Engineer: The surface our nanobody covers is a largely hydrophobic patch of helix and loop, edged with acidic residues, on a response regulator receiver domain-containing protein from the Chryseobacterium group.

The target sequence is: MKTIFILEDEDSIRDLLNVLFSIEGYKILEVSTVSDFNRLHGTVDVDLYILDVLLPDGSGIDVCNNLKKNGCSETPILMMSAHAKTIEIDKMCDPNAFISKPFDIDDLLASVRNLIGPA

The starting binder is: EVQLVESGGGVVQPGGSLRLSCAASGFTLGEKTMSWVRQAPGKGPEWVSSIISRIDYTLYADSVKGRFTISRDNSKNTLYLQMNSLRPEDTALYYCARDFGSPRSAPFGVSSQGTLVTVSS

Predicted structure:
Amino acid sequence: MKTIFILEDEDSIRDLLNVLFSIEGYKILEVSTVSDFNRLHGTVDVDLYILDVLLPDGSGIDVCNNLKKNGCSETPILMMSAHAKTIEIDKMCDPNAFISKPFDIDDLLASVRNLIGPA
Amino acid sequence: EVQLVESGGGVVQPGGSLRLSCAASGFTLGEKTMSWVRQAPGKGPEWVSSIISRIDYTLYADSVKGRFTISRDNSKNTLYLQMNSLRPEDTALYYCARDFGSPRSAPFGVSSQGTLVTVSS
């Protein structure tokens, strides 16, 4: 069973993704702050990170860079960002994919399946 | 050219029912996963329900499960939300959405007015 670790502070997005990916058969670990991410990171095997760029206590870009530096470079990272910031994300952390907000739910599912396959 | 027009909101007493409609134009509604989102005054958006593209598999937030039913009629290109056993905390502006997520600096990706639901005694 593949595990997706989601870092997203907007309740509506977290609620949707939790139900959506659970129905698709993925295991979900989700947090709303960088602090909680750091506390839980490394406690389970993760097959995909989904990271929001803007968090109440920091930046998903910094989380992405820390994952790449700390030996998690083989685990795919999907960044969620406002459209205007997509180009700068490539320059700052080199994620495996990104989705602009607001996003098409079907495109998000396709990106997840492309990165890690079906559950 | 892509538009979503919500209707069916109104004032009801607790325990009442309403049926919301969302007429879509500029795309084939049944080919996209569609959602209902609500926003109470002074609060952030809350996901309510989704219906998966091409099939009638439905998803609900815990707060509405068992009370609300999402559906669509592909011949009319229209999405519905049947709301039963309404509570004061269901008071909100309801939107349908094709694209999801409210980036902190931008609106939903499809033009929408929403329809106001007020549940009060």

Analyst: Every structure and binding effect here is predicted, and none of these binders has been made or tested. Numbering runs sequentially along each chain, without an antibody scheme.

Engineer: The first trial is Tyr57Ala, at a binder tyrosine that rests against target Ile23. What happens?

Analyst: It is expected to enhance affinity and becomes the incumbent, the design that further substitutions build on. Alanine makes no lasting contact, but binder Ile52 reaches target Leu20, and binder Lys32 and Arg54 form salt bridges with target Asp106 and Glu24, respectively. Removing the ring may let the binder settle closer.

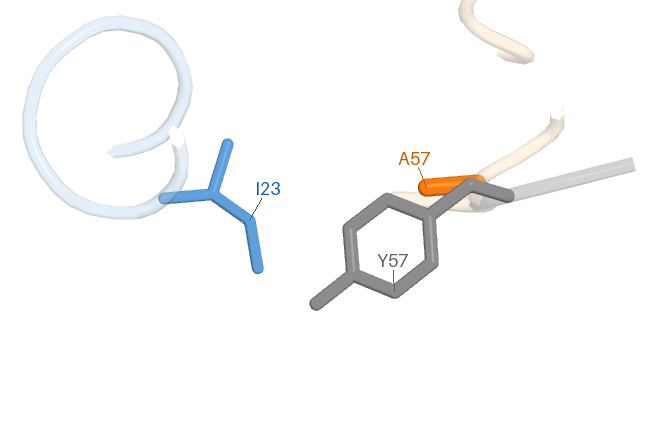
Tyr57Ala beside target Ile23, with the old side chain gray, the new one orange and target residues blue. Here and below, any dashes link polar atoms that lie close in one sampled model; the text goes by what most predictions agree on, which may be fewer bonds.

Engineer: What about Gly101Glu? The glycine grazes target Glu10, Ile13, Pro102 and Phe103.

Analyst: Reduced affinity is expected, so the incumbent stays. Glutamate lies against target Pro102, but its bulk, or its charge near target Glu10, may be unwelcome.

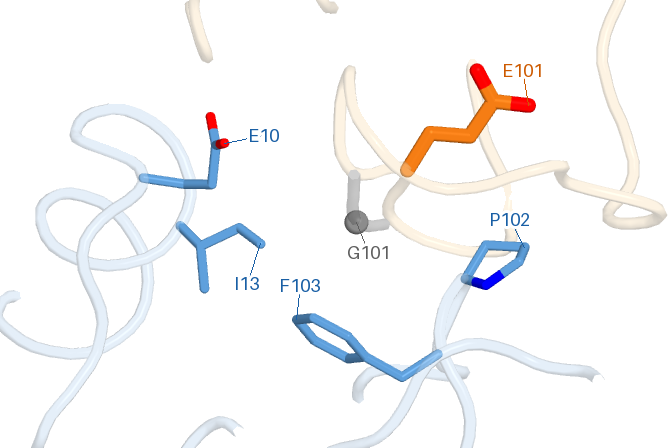
Gly101Glu with target Glu10, Ile13, Pro102 and Phe103.

Engineer: Binder Arg54 pairs with target Glu24 and sits near target Arg113, a like charge. How does Arg54Lys fare?

Analyst: It is expected to reduce affinity greatly. No reliable pose emerges to explain why, though positive charge alone seems insufficient.

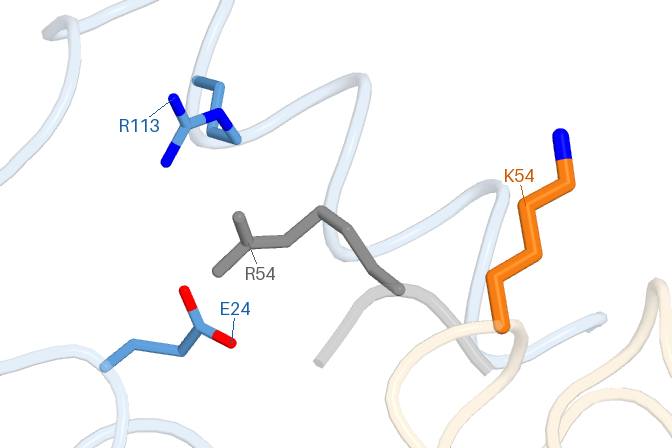
Arg54Lys overlaid on the earlier pose, with target Glu24 and Arg113.

Engineer: And Arg98Lys, where arginine only skims target Phe103, Asp104 and Ile105?

Analyst: Predicted affinity is about the same, and the incumbent stands. Lysine has no persistent contact, and there is probably little to lose.

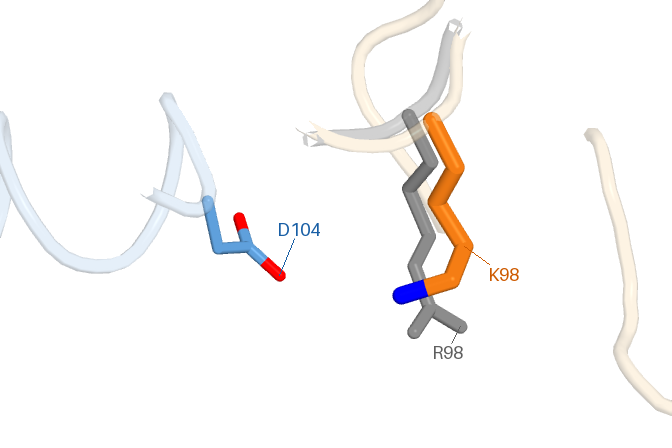
Arg98Lys near target Asp104.

Engineer: Binder Phe100 nestles among target Ser12, Ile13, Leu16, Phe103 and Ile105, sharing a backbone hydrogen bond with Phe103. What does Phe100Gly do?

Analyst: A large reduction in affinity is expected. The variant cannot be placed with confidence, plausibly because deleting the ring removes a hydrophobic anchor.

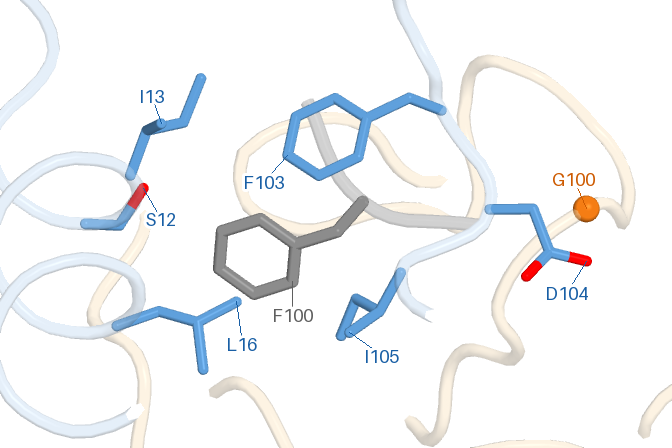
Phe100Gly overlaid on the earlier pose, with target Ser12, Ile13, Leu16, Phe103, Asp104 and Ile105.

Engineer: Ile55Val shortens a side chain that brushes target Ile23 and Glu24. Does that matter?

Analyst: Expected affinity hardly moves, so isoleucine stays. Valine holds no steady contact, binder Ile52 leaves target Leu20, and binder Arg54 loses its bridge to target Glu24, suggesting those interactions are dispensable.

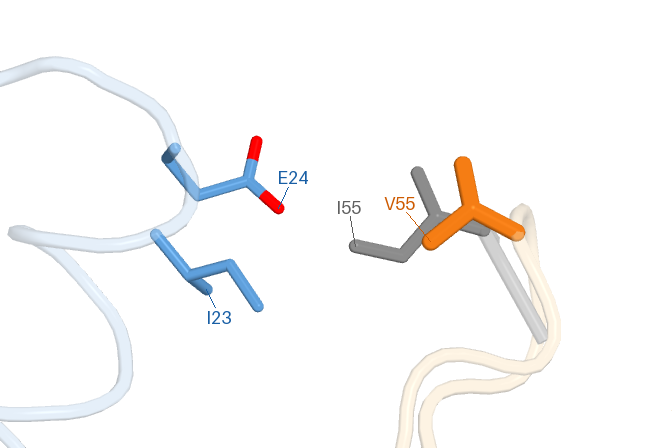
Ile55Val with target Ile23 and Glu24.

Engineer: How about Gly101Phe, at the glycine lightly touching target Glu10, Ile13, Pro102 and Phe103?

Analyst: That is expected to reduce affinity sharply, and it yields no dependable pose. Since glutamate also loses, this position may need glycine's small size or backbone freedom.

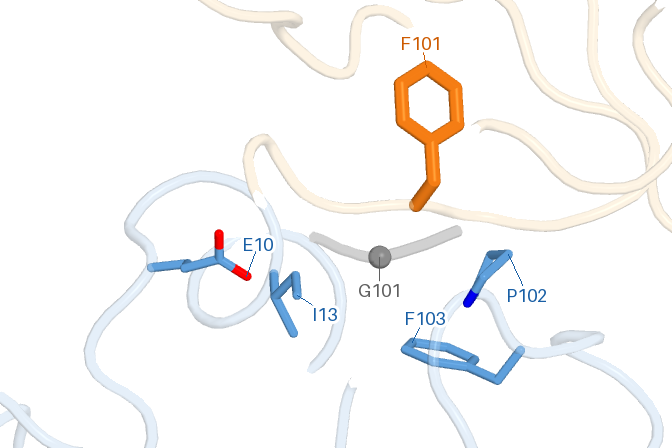
Gly101Phe with target Glu10, Ile13, Pro102 and Phe103.

Engineer: Binder Lys32 forms salt bridges with target Asp104 and Asp106. What follows from Lys32Tyr?

Analyst: Affinity is expected to be much reduced. The binding arrangement is uncertain, but a neutral ring presumably cannot replace a positive charge beside those acids.

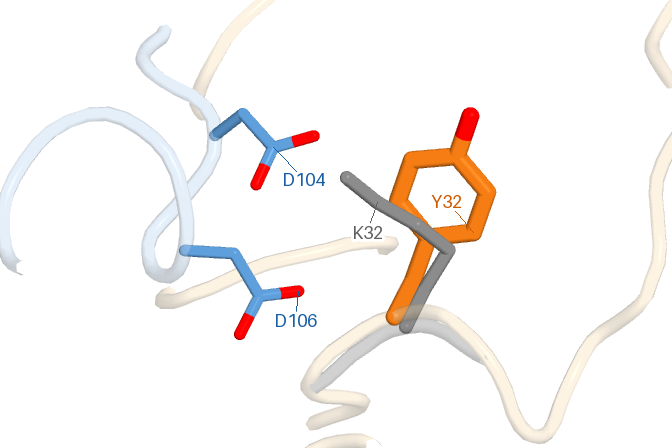
Lys32Tyr overlaid on the earlier pose, with target Asp104 and Asp106.

Engineer: Binder Arg104 has no stable contact with the target. What about Arg104His?

Analyst: This substitution is expected to enhance affinity, making Tyr57Ala + Arg104His the incumbent. Histidine has no stable contact either, so the contacts leave the gain unexplained.

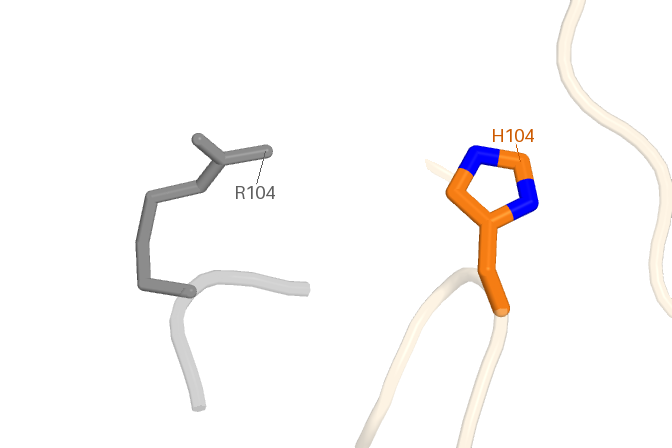
Arg104His, with the old binder overlaid on the new pose and no target residue close enough to draw.

Engineer: Ser50Phe replaces a serine just within reach of target Leu16 and Ile105. How does it compare?

Analyst: It is expected to reduce affinity substantially. The ring meets target Leu16, Leu20 and Ile105, but binder Leu59 loses target Leu20, and binder Trp47 trades packing against target Ser12 for a hydrogen bond to target Asp15. The added bulk may disturb its neighbours.

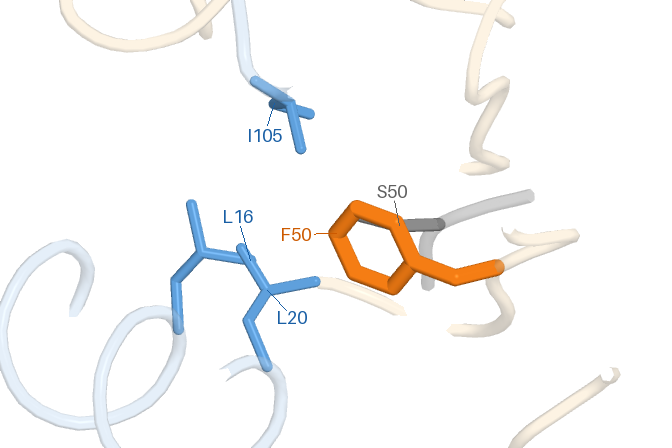
Ser50Phe with target Leu16, Leu20 and Ile105.

Engineer: What of Phe100Pro, at the ring spanning target Ser12, Ile13, Leu16, Phe103 and Ile105?

Analyst: Strongly reduced affinity is the prediction. Proline retains only target Leu16 and Ile105, and the backbone bond to target Phe103 disappears, probably because proline lacks an amide hydrogen. New polar links, from binder Trp47 to target Ser12 and binder Arg98 and Asp99 to target Asp104, apparently cannot compensate.

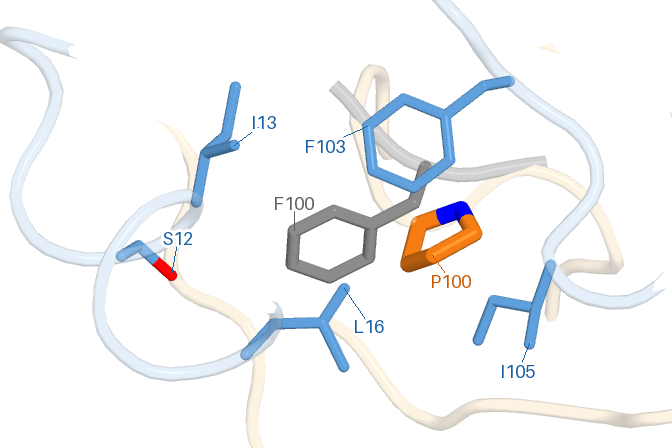
Phe100Pro with target Ser12, Ile13, Leu16, Phe103 and Ile105.

Engineer: And Phe100Gly on the present incumbent, where the ring has those same partners?

Analyst: Again it is expected to reduce affinity greatly. Glycine keeps the backbone bond to target Phe103, and binder Trp47 gains one to target Ser12, so the missing side-chain packing is the likely cause.

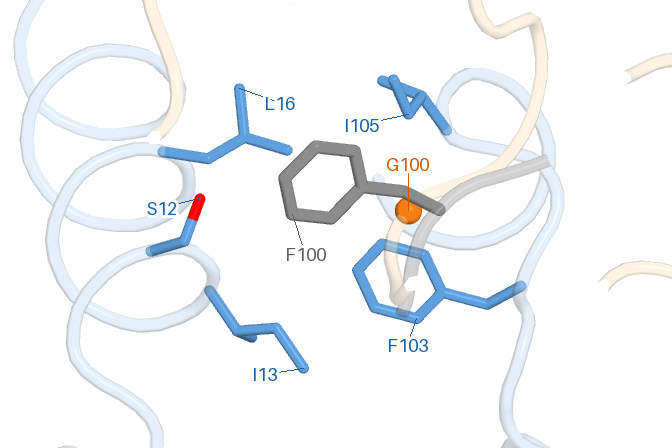
Phe100Gly with target Ser12, Ile13, Leu16, Phe103 and Ile105.

Engineer: Binder Asp99 lies against target Pro102 and Phe103, near the like charge of target Asp104. What does Asp99Lys bring?

Analyst: No clear change in affinity is expected, and aspartate stays. Lysine keeps the packing without the like-charge pairing, suggesting charge matters little here.

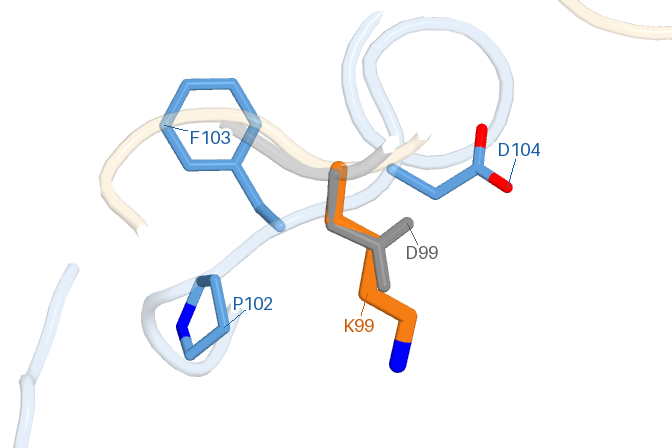
Asp99Lys with target Pro102, Phe103 and Asp104.

Engineer: Phe100Leu swaps the ring contacting target Ser12, Ile13, Leu16, Phe103 and Ile105 for a branched chain. The result?

Analyst: It is expected to reduce affinity. Leucine preserves the backbone bond but misses target Ser12 and Ile13. Binder Trp47 also loses packing against target Ser12, Asp15 and Val19, while gaining a backbone hydrogen bond to Ser12. Leucine probably underfills the site.

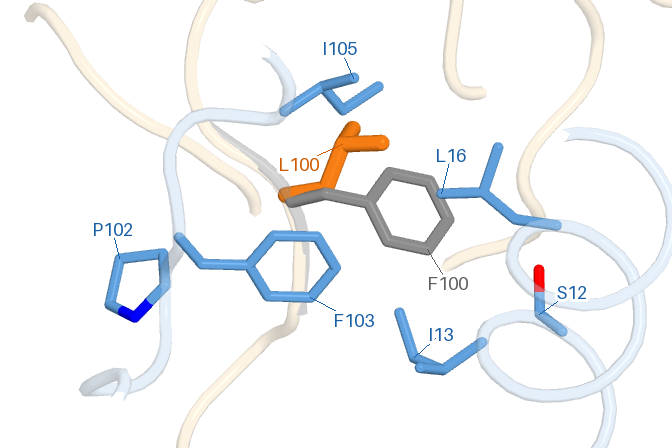
Phe100Leu with target Ser12, Ile13, Leu16, Pro102, Phe103 and Ile105.

Engineer: Binder Ser35 makes glancing contact with target Ile105. How does Ser35Arg do?

Analyst: The expected reduction in affinity is large. No trustworthy pose results, perhaps because a long, charged side chain cannot fit against this hydrophobic spot.

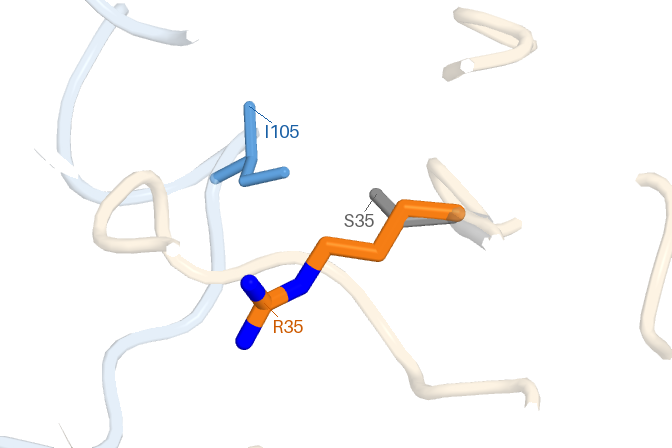
Ser35Arg overlaid on the earlier pose, with target Ile105.

Engineer: Binder Thr33 touches target Ile105 and makes backbone and side-chain hydrogen bonds to target Asp106. What about Thr33Ser?

Analyst: Enhanced affinity is expected, and it joins the incumbent. Serine keeps those contacts, while binder Ile52 gains target Ile105, and binder Arg54 gains target Leu109 and a backbone hydrogen bond to Asp106. Binder Lys32 and Ser53 lose their links to that aspartate. Dropping the methyl may let the neighbouring loop move in.

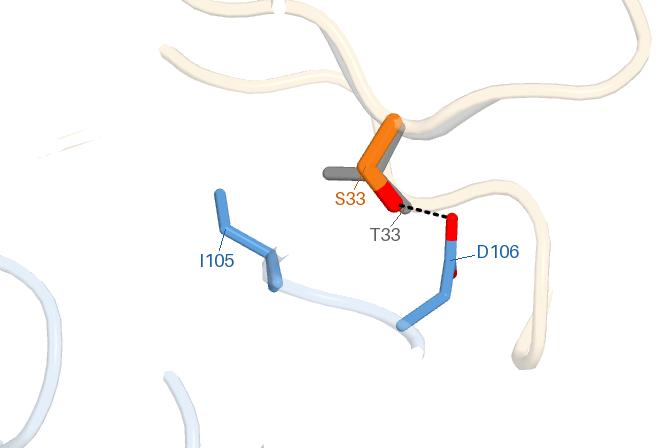
Thr33Ser with target Ile105 and Asp106.

Engineer: And Glu31Val, where glutamate scarcely reaches target Asp106?

Analyst: Affinity is expected to stay roughly level, so glutamate remains. Valine's contact is equally faint, suggesting a peripheral position.

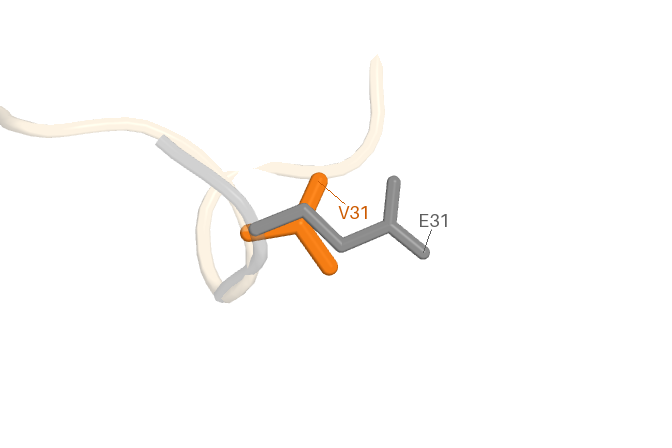
Glu31Val, with no target residue close enough to draw.

Engineer: Phe100Met puts a flexible chain where the ring meets target Ser12, Ile13, Leu16, Phe103 and Ile105. What is predicted?

Analyst: Methionine is expected to reduce affinity. It holds the backbone bond but loses target Ser12 and Ile13. Binder Lys32 regains target Asp106, while binder Arg54 loses its backbone bond there and its packing against target Leu109 and Ala110. As with leucine, hydrophobicity without the ring's shape seems inadequate.

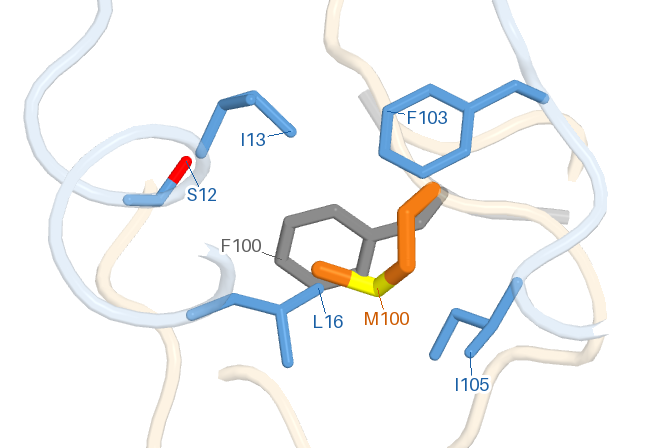
Phe100Met with target Ser12, Ile13, Leu16, Phe103 and Ile105.

Engineer: Which design comes out best overall?

Analyst: Thr33Ser + Tyr57Ala + Arg104His is expected to enhance affinity greatly over the start, and its interface is confidently modelled.

Its sequence is: EVQLVESGGGVVQPGGSLRLSCAASGFTLGEKSMSWVRQAPGKGPEWVSSIISRIDATLYADSVKGRFTISRDNSKNTLYLQMNSLRPEDTALYYCARDFGSPHSAPFGVSSQGTLVTVSS

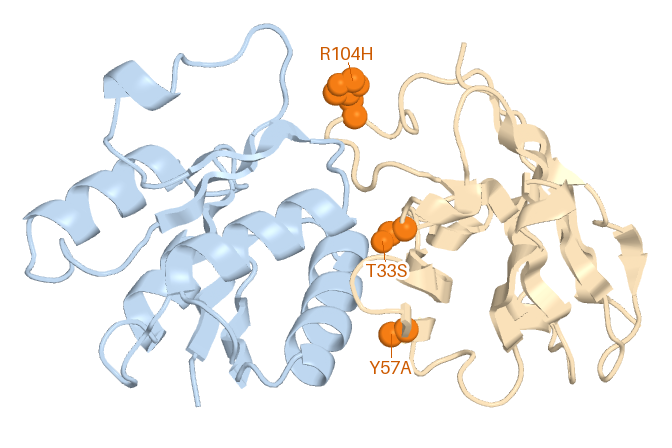
The final complex, with the target pale blue, the binder pale orange and the substituted side chains as orange spheres.

Engineer: So what does this target want from a binder?

Analyst: The predictions favor a hydrophobic centre. Binder Phe100 fills the space among target Ser12, Ile13, Leu16, Phe103 and Ile105 while bonding to the Phe103 backbone. Binder Trp47, Ile52 and Leu59 extend that cover across target Leu16, Val19, Leu20 and Ile23.

At the rim, they favor positive binder Lys32 facing target Asp104, a small hydroxyl side chain at binder position 33 facing target Asp106, and binder Arg54 along target Asp106, Leu109 and Ala110. In the binder they also prefer alanine to tyrosine at 57 and, for unclear reasons, histidine to arginine at 104. They disfavor replacing the binder's Phe100 ring, or putting bulky side chains in place of its Ser35, Ser50 or Gly101.